Q: What is the target, and where does the binder sit?

A: It is a DUF3194 domain-containing protein from Thermoplasma. A 65-residue minibinder lies against its beta strands and adjoining loops, where hydrophobic side chains are bordered by polar and charged ones. All structures and binding effects here are computed, and would need experiments to confirm them.

Q: The target sequence is: MTLCAMYNISMAGSHPTTICVVMEKFLESFSELYEIVDEDDPDIMMDFISKFARTDEIMPDDKTVGFVVINADKRLMSVSFSDIDENMKRVIKATAEKFKNKGFKVETDL

The starting binder, our first baseline, is: MSAAEEKYRKIAEENGLELKVKTIYDADDDPVTLFKFYRNGRLKAAYLYEDDEPDDFADYLKYFV

Here is the predicted structure of the unmutated complex.
Amino acid sequence: MTLCAMYNISMAGSHPTTICVVMEKFLESFSELYEIVDEDDPDIMMDFISKFARTDEIMPDDKTVGFVVINADKRLMSVSFSDIDENMKRVIKATAEKFKNKGFKVETDL
Amino acid sequence: MSAAEEKYRKIAEENGLELKVKTIYDADDDPVTLFKFYRNGRLKAAYLYEDDEPDDFADYLKYFV
């Protein structure tokens, strides 16, 4: 059983991309997403996906503990997590709040 | 209920999932519909409704059942 967070990422002119990131890498990935979200170059998002996306098929017995939905064109983010400790909730919320600095409407369910 | 909501409610039922539909607001304060799919109180999938729905979303969702 692997603990994962899922991303649903929408970029301009593209349908959403869904990736799974193991929780050991999630906080790093979320911080990096913040840094790259305004970049126009699609290779930057592809490099992000290559760096963080789990390459194995998502299995039925994997445990998803959260979902981050982001639409860069609409400046919209929704963050939902369950079954994570309070320190992790605090760090995730702080990072999600930073997206407001780039004009995002941010909803959290932690 | 919109056609998209009706479709996803049916898909959720077929896969033993609970669908929650939530209105959230984008940066222009325009409403956007968020579909959240749960099993036993655990979030399994989420989808922001777009005008052009991905045709394979139902198949994608089955990986999380």

Binder Glu50, on strand 3, hydrogen-bonds to target Asn71. What does tyrosine in its place do?

A: Predicted affinity is about the same, so the baseline stands. The ring rests against target Asn71 and Lys74, perhaps making up for the lost hydrogen bond.

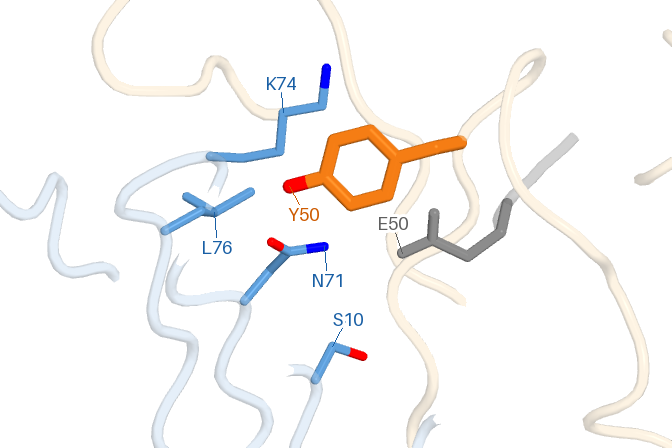
Tyrosine (orange) in place of binder Glu50 (gray), with target residues including Asn71 and Lys74 in blue. The close-ups each come from a single predicted structure, whose polar contacts are dashed; the text goes by what most predictions agree on, which may be fewer bonds.

Q: Binder Leu48, on the same strand, touches target Val69 and Leu76. What about phenylalanine in its place?

A: There is little change in predicted affinity, and leucine stays. Phenylalanine also reaches target Ile70, Asn71, Met77 and Ser78, so wider contact alone seems insufficient.

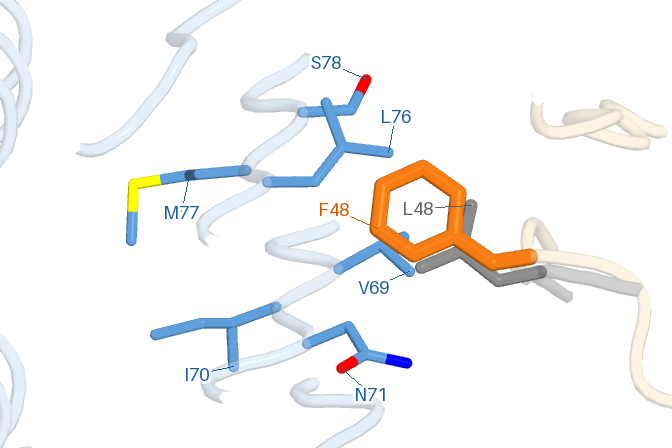
Phenylalanine in place of binder Leu48, with target Val69, Leu76 and Ser78.

Q: And isoleucine in place of binder Leu43, which meets target Ser80 from strand 3?

A: Predicted affinity increases, making this variant the baseline. Ile43 contacts target Gly66, Ser80 and Phe81, with a backbone hydrogen bond to Ser82. Side chains that branch near the backbone favor strands, which may help seat this segment.

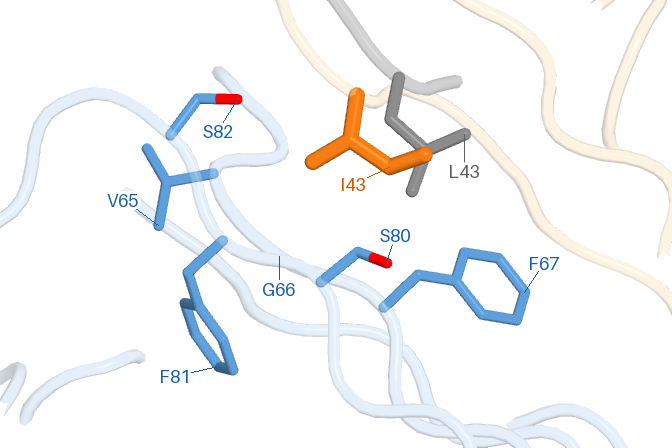
Isoleucine in place of binder Leu43, with target Gly66, Ser80, Phe81 and Ser82.

Q: On strand 2, binder Val32 lies against target Leu76. How does tryptophan fare in its place?

A: Predicted affinity holds roughly steady, so valine remains. Tryptophan spans target Lys74 and Leu76, apparently fitting without adding much.

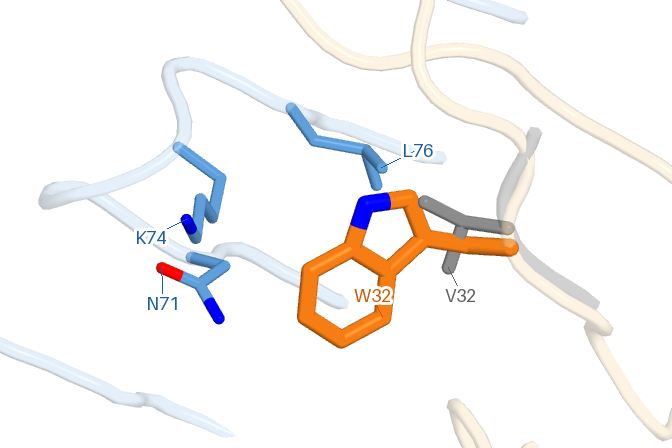
Tryptophan in place of binder Val32, with target Lys74 and Leu76.

Q: Suppose the binder has alanine in place of Lys36, proline in place of Ala46 and aspartate in place of Glu50.

A: Lys36, on strand 2, hydrogen-bonds to target Ser80 and forms salt bridges with Glu107 and Asp109. On strand 3, Ala46 touches target Phe67, and Glu50 meets target Asn71 and Lys74. Predicted affinity decreases, and the variant is dropped. The binder shifts, and although proline still touches Phe67, positions 36 and 50 lose steady contact. Both lost polar bonds and a disturbed strand could contribute.

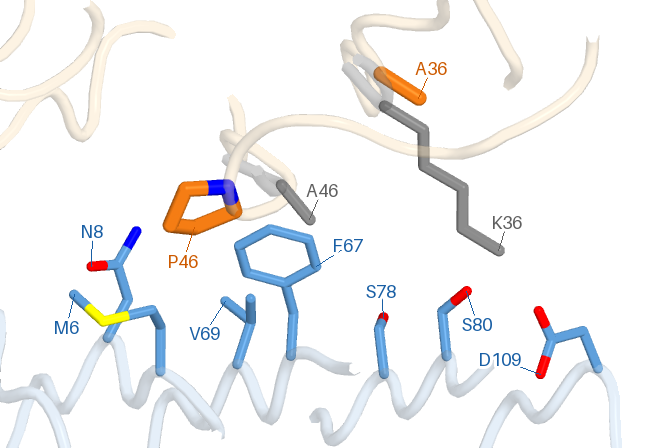
Proline and alanine in place of binder Ala46 and Lys36, with target Phe67, Ser80 and Asp109.

Q: What about tyrosine in place of binder Ala46, against target Phe67?

A: Predicted affinity decreases sharply, so alanine stays. No reliable binding arrangement emerges; the rigid ring may be too large for the space.

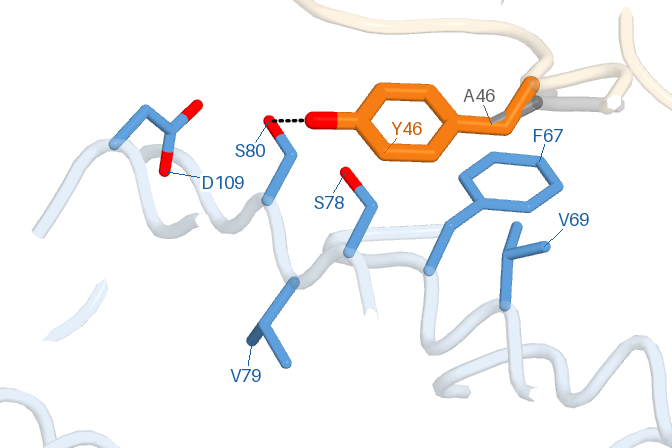
Tyrosine in place of binder Ala46, with target Phe67, Val69 and Ser78.

Q: And arginine in place of binder Lys36, the partner of target Ser80, Glu107 and Asp109?

A: This increases predicted affinity and joins the baseline. Arginine keeps only the Asp109 salt bridge, while binder Ile24 gains contact with target Glu107. Its broad charged group may pair well with aspartate, though the contacts do not clearly explain the gain.

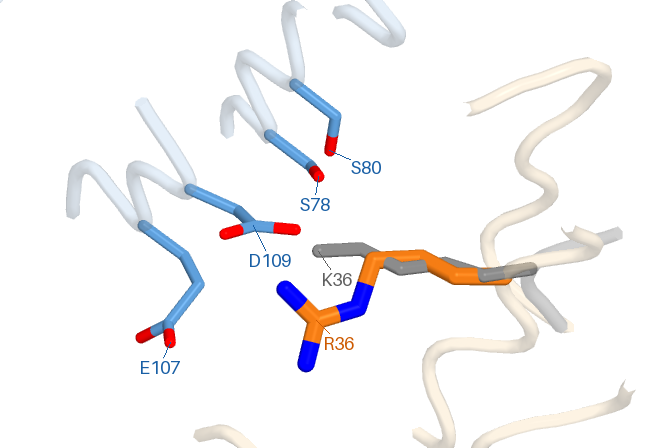
Arginine in place of binder Lys36, with target Ser80, Glu107 and Asp109.

Q: Take valine in place of binder Ile24, arginine in place of Asp30 and glutamate in place of Lys62. What follows?

A: Ile24, on strand 1, touches target Leu76 and Glu107, while Asp30 on strand 2 and Lys62 on helix 2 have no lasting target partners. Predicted affinity hardly moves, and none is kept. Valine preserves those contacts and the new charges find no partners, which probably explains it.

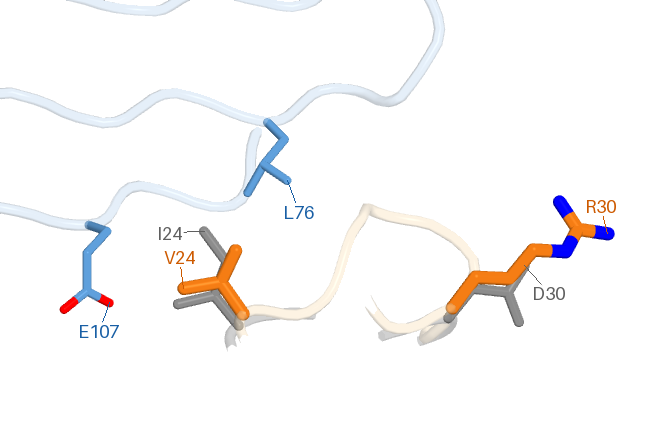
Valine and arginine in place of binder Ile24 and Asp30, with target Leu76 and Glu107.

Q: Binder Ala45, on strand 3, touches target Phe67. What does tryptophan in its place do?

A: It decreases predicted affinity and is set aside. Tryptophan contacts target Thr18 and Phe67, but binder Tyr60 loses its own contact with Phe67, suggesting that the bulk displaces existing packing.

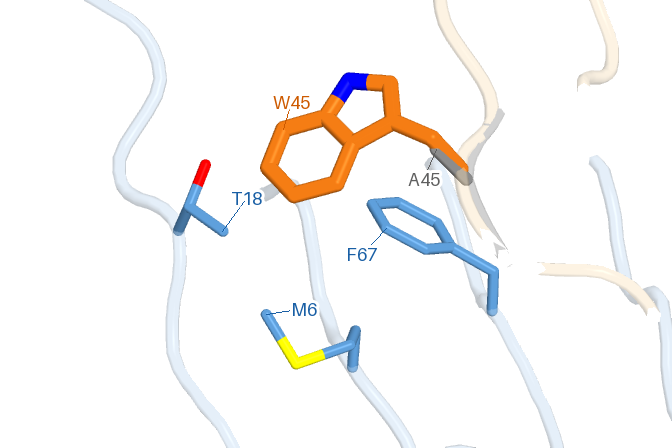
Tryptophan in place of binder Ala45, with target Thr18 and Phe67.

Q: What about valine in place of binder Ile24 alone, beside target Leu76 and Glu107?

A: Predicted affinity is essentially unchanged, and the baseline stands. Both contacts persist, so isoleucine's extra carbon seems dispensable here.

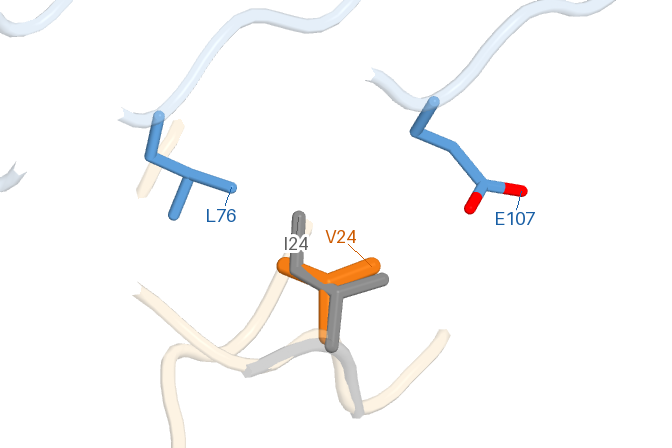
Valine in place of binder Ile24, with target Leu76 and Glu107.

Q: Suppose the binder has phenylalanine in place of Tyr8, leucine in place of Ile43 and proline in place of Ala46.

A: Tyr8, on helix 1, makes no stable target contact. Ile43 meets target Gly66 and Ser80 through Ser82, and Ala46 meets target Phe67. There is a large decrease in predicted affinity, and the variant is discarded. It cannot be placed reliably; a disrupted strand 3 is plausible, but this variant cannot single out one substitution.

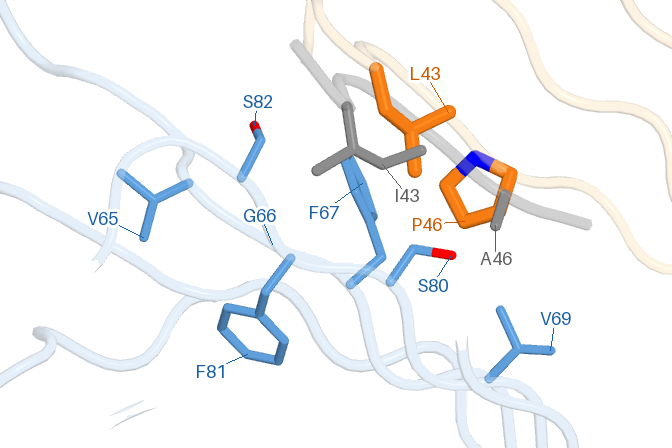
Leucine and proline in place of binder Ile43 and Ala46, with target Phe67 and Ser80.

Q: And glutamine in place of binder Ile43, against target Gly66 and Ser80 through Ser82?

A: Predicted affinity decreases greatly, so isoleucine stays. Glutamine hydrogen-bonds to Ser80 but loses the packing and the backbone bond to Ser82. A snug nonpolar fit seems to matter more than a polar partner.

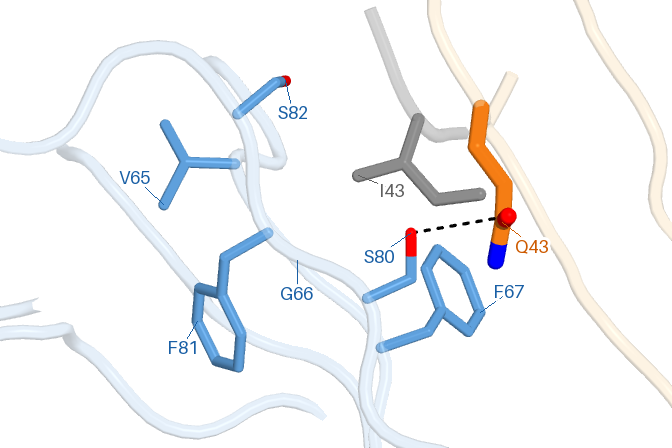
Glutamine in place of binder Ile43, with target Gly66, Ser80 and Ser82.

Q: What does proline in place of binder Ala46, next to target Phe67, do alone?

A: It steeply decreases predicted affinity and is not kept. No dependable placement is found. Proline lacks a backbone amide hydrogen and restricts the chain, so it probably distorts the strand.

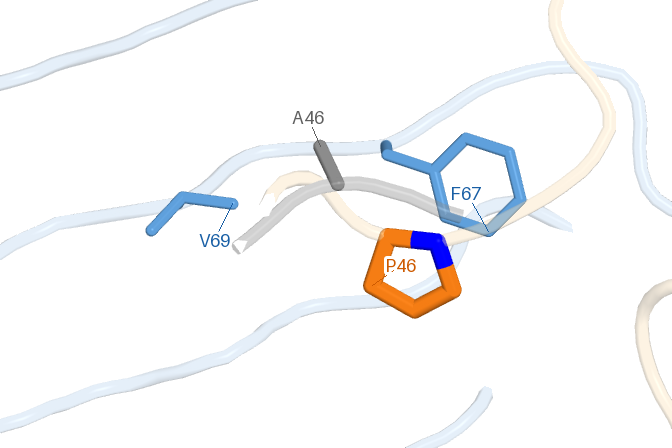
Proline in place of binder Ala46, with target Phe67 and Val69.

Q: With Arg36 now in the binder, how does tyrosine fare in place of Ala46, at target Phe67?

A: Again predicted affinity decreases sharply, leaving the baseline as it is. The binder's position is uncertain, consistent with the same crowding.

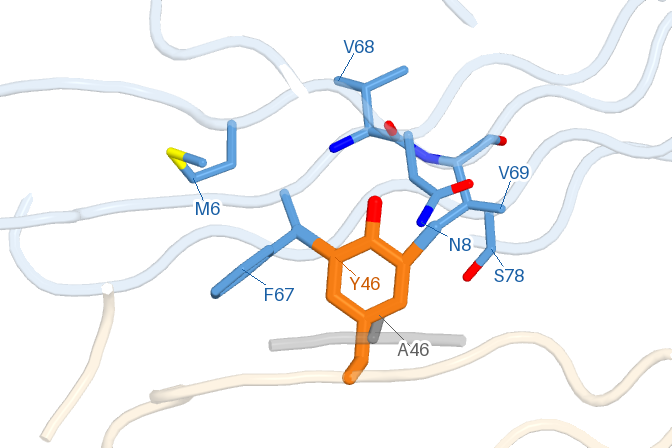
Tyrosine in place of binder Ala46, with target Met6, Phe67 and Val69.

Q: Binder Leu34, on strand 2, rests on target Ser78. What about glutamine in its place?

A: Predicted affinity decreases, and leucine remains. Glutamine hydrogen-bonds to Ser78, but binder Lys22 loses its salt bridge to target Glu107, and binder Asp26 its backbone bond to target Lys105. These losses may outweigh the new contacts.

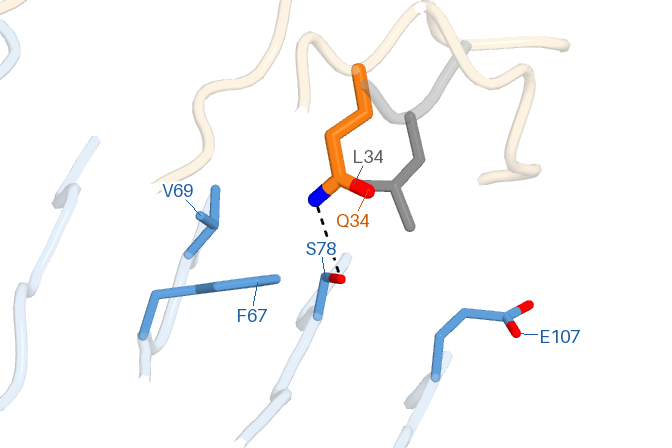
Glutamine in place of binder Leu34, with target Ser78 and Glu107.

Q: Take phenylalanine in place of binder Leu34, threonine in place of Ile43 and aspartate in place of Pro54. What follows?

A: Leu34 touches target Ser78, Ile43 sits by target Gly66 and Ser80 through Ser82, and Pro54, in a loop, has no steady partner. Predicted affinity decreases greatly, and all are dropped. No trustworthy complex emerges. Polarity at position 43 may hurt, as with glutamine, but the cause is not isolated.

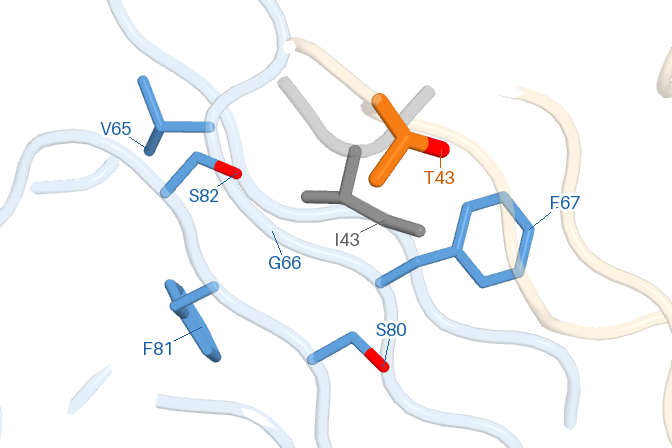
Threonine in place of binder Ile43, overlaid on the earlier pose, with target Gly66, Ser80 and Phe81.

Q: Suppose the binder has tryptophan in place of Val32, valine in place of Lys44 and leucine in place of Ala46.

A: Val32 touches target Leu76, Lys44 on strand 3 grazes target Thr64 and Phe67, and Ala46 meets Phe67. Predicted affinity increases, and all three enter the baseline. Leu46 spreads across target Phe67, Val69, Ser78 and Ser80, Trp32 adds target Lys74, and Val44 only brushes Phe67. Leucine may fill space that tyrosine cannot fit. Tryptophan alone is neutral on an earlier baseline, but the credit here belongs to the combination.

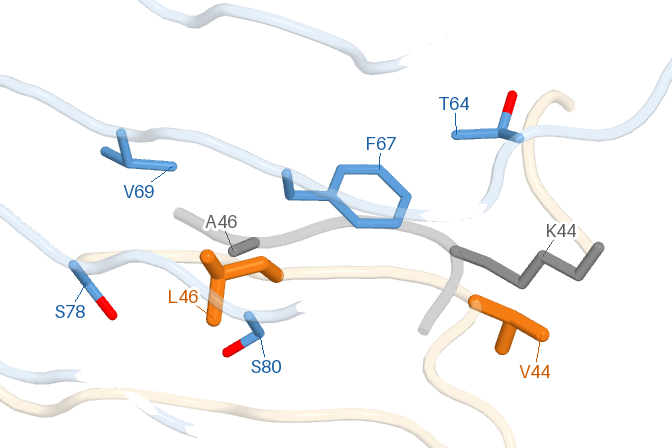
Leucine and valine in place of binder Ala46 and Lys44, with target Phe67, Val69, Ser78 and Ser80.

Q: On this baseline, what about valine in place of binder Ile24, beside target Leu76 and Glu107?

A: Now predicted affinity increases, and valine is kept. Its partners are unchanged, while binder Leu34 gains contact with target Glu107 and binder Arg36 loses its salt bridge to target Asp109. These shifts do not readily explain the gain, which seems to depend on the surrounding substitutions.

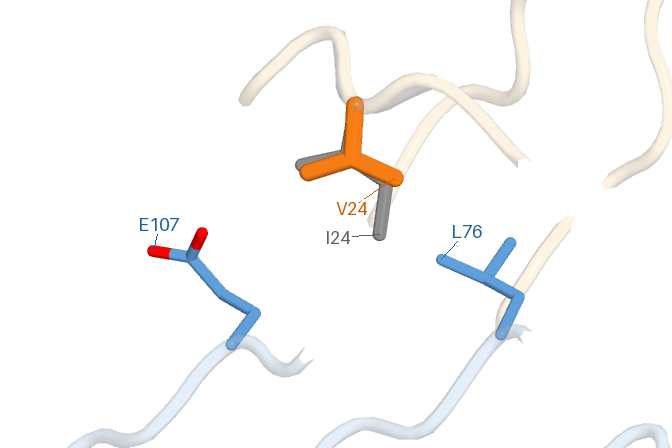
Valine in place of binder Ile24, with target Leu76 and Glu107.

Q: Which design is best overall?

A: That last variant, with a large increase in predicted affinity over the start and a confidently modelled interface. It carries Val24, Trp32, Arg36, Ile43, Val44 and Leu46.

Its sequence is: MSAAEEKYRKIAEENGLELKVKTVYDADDDPWTLFRFYRNGRIVALYLYEDDEPDDFADYLKYFV

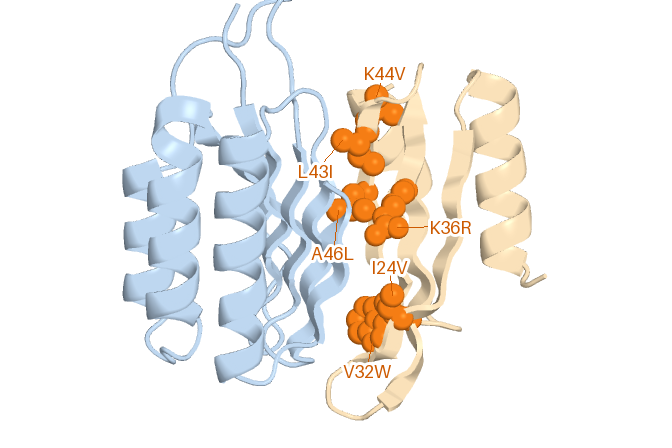
The final complex, with the target pale blue, the binder pale orange and the substituted side chains as orange spheres.

Q: What does this target want from a binder?

A: The predictions favor medium-sized aliphatic side chains on binder strand 3: isoleucine at 43 against target Ser80 through Ser82, and leucines at 46 and 48 over target Phe67, Val69 and Leu76. The support for Leu46 comes only in combination with Trp32 and Val44. They also favor leucine at binder position 34 by target Ser78 and, in the final setting, valine at 24 by target Leu76.

Around this core, the modelled binder pairs Lys22 and Arg36 with target Glu107, Tyr38 with target Asp109, Arg42 with target Asp83 and Asp29 with target Lys105. The predictions disfavor glutamine at binder positions 34 and 43, tryptophan at 45, and tyrosine or proline at 46.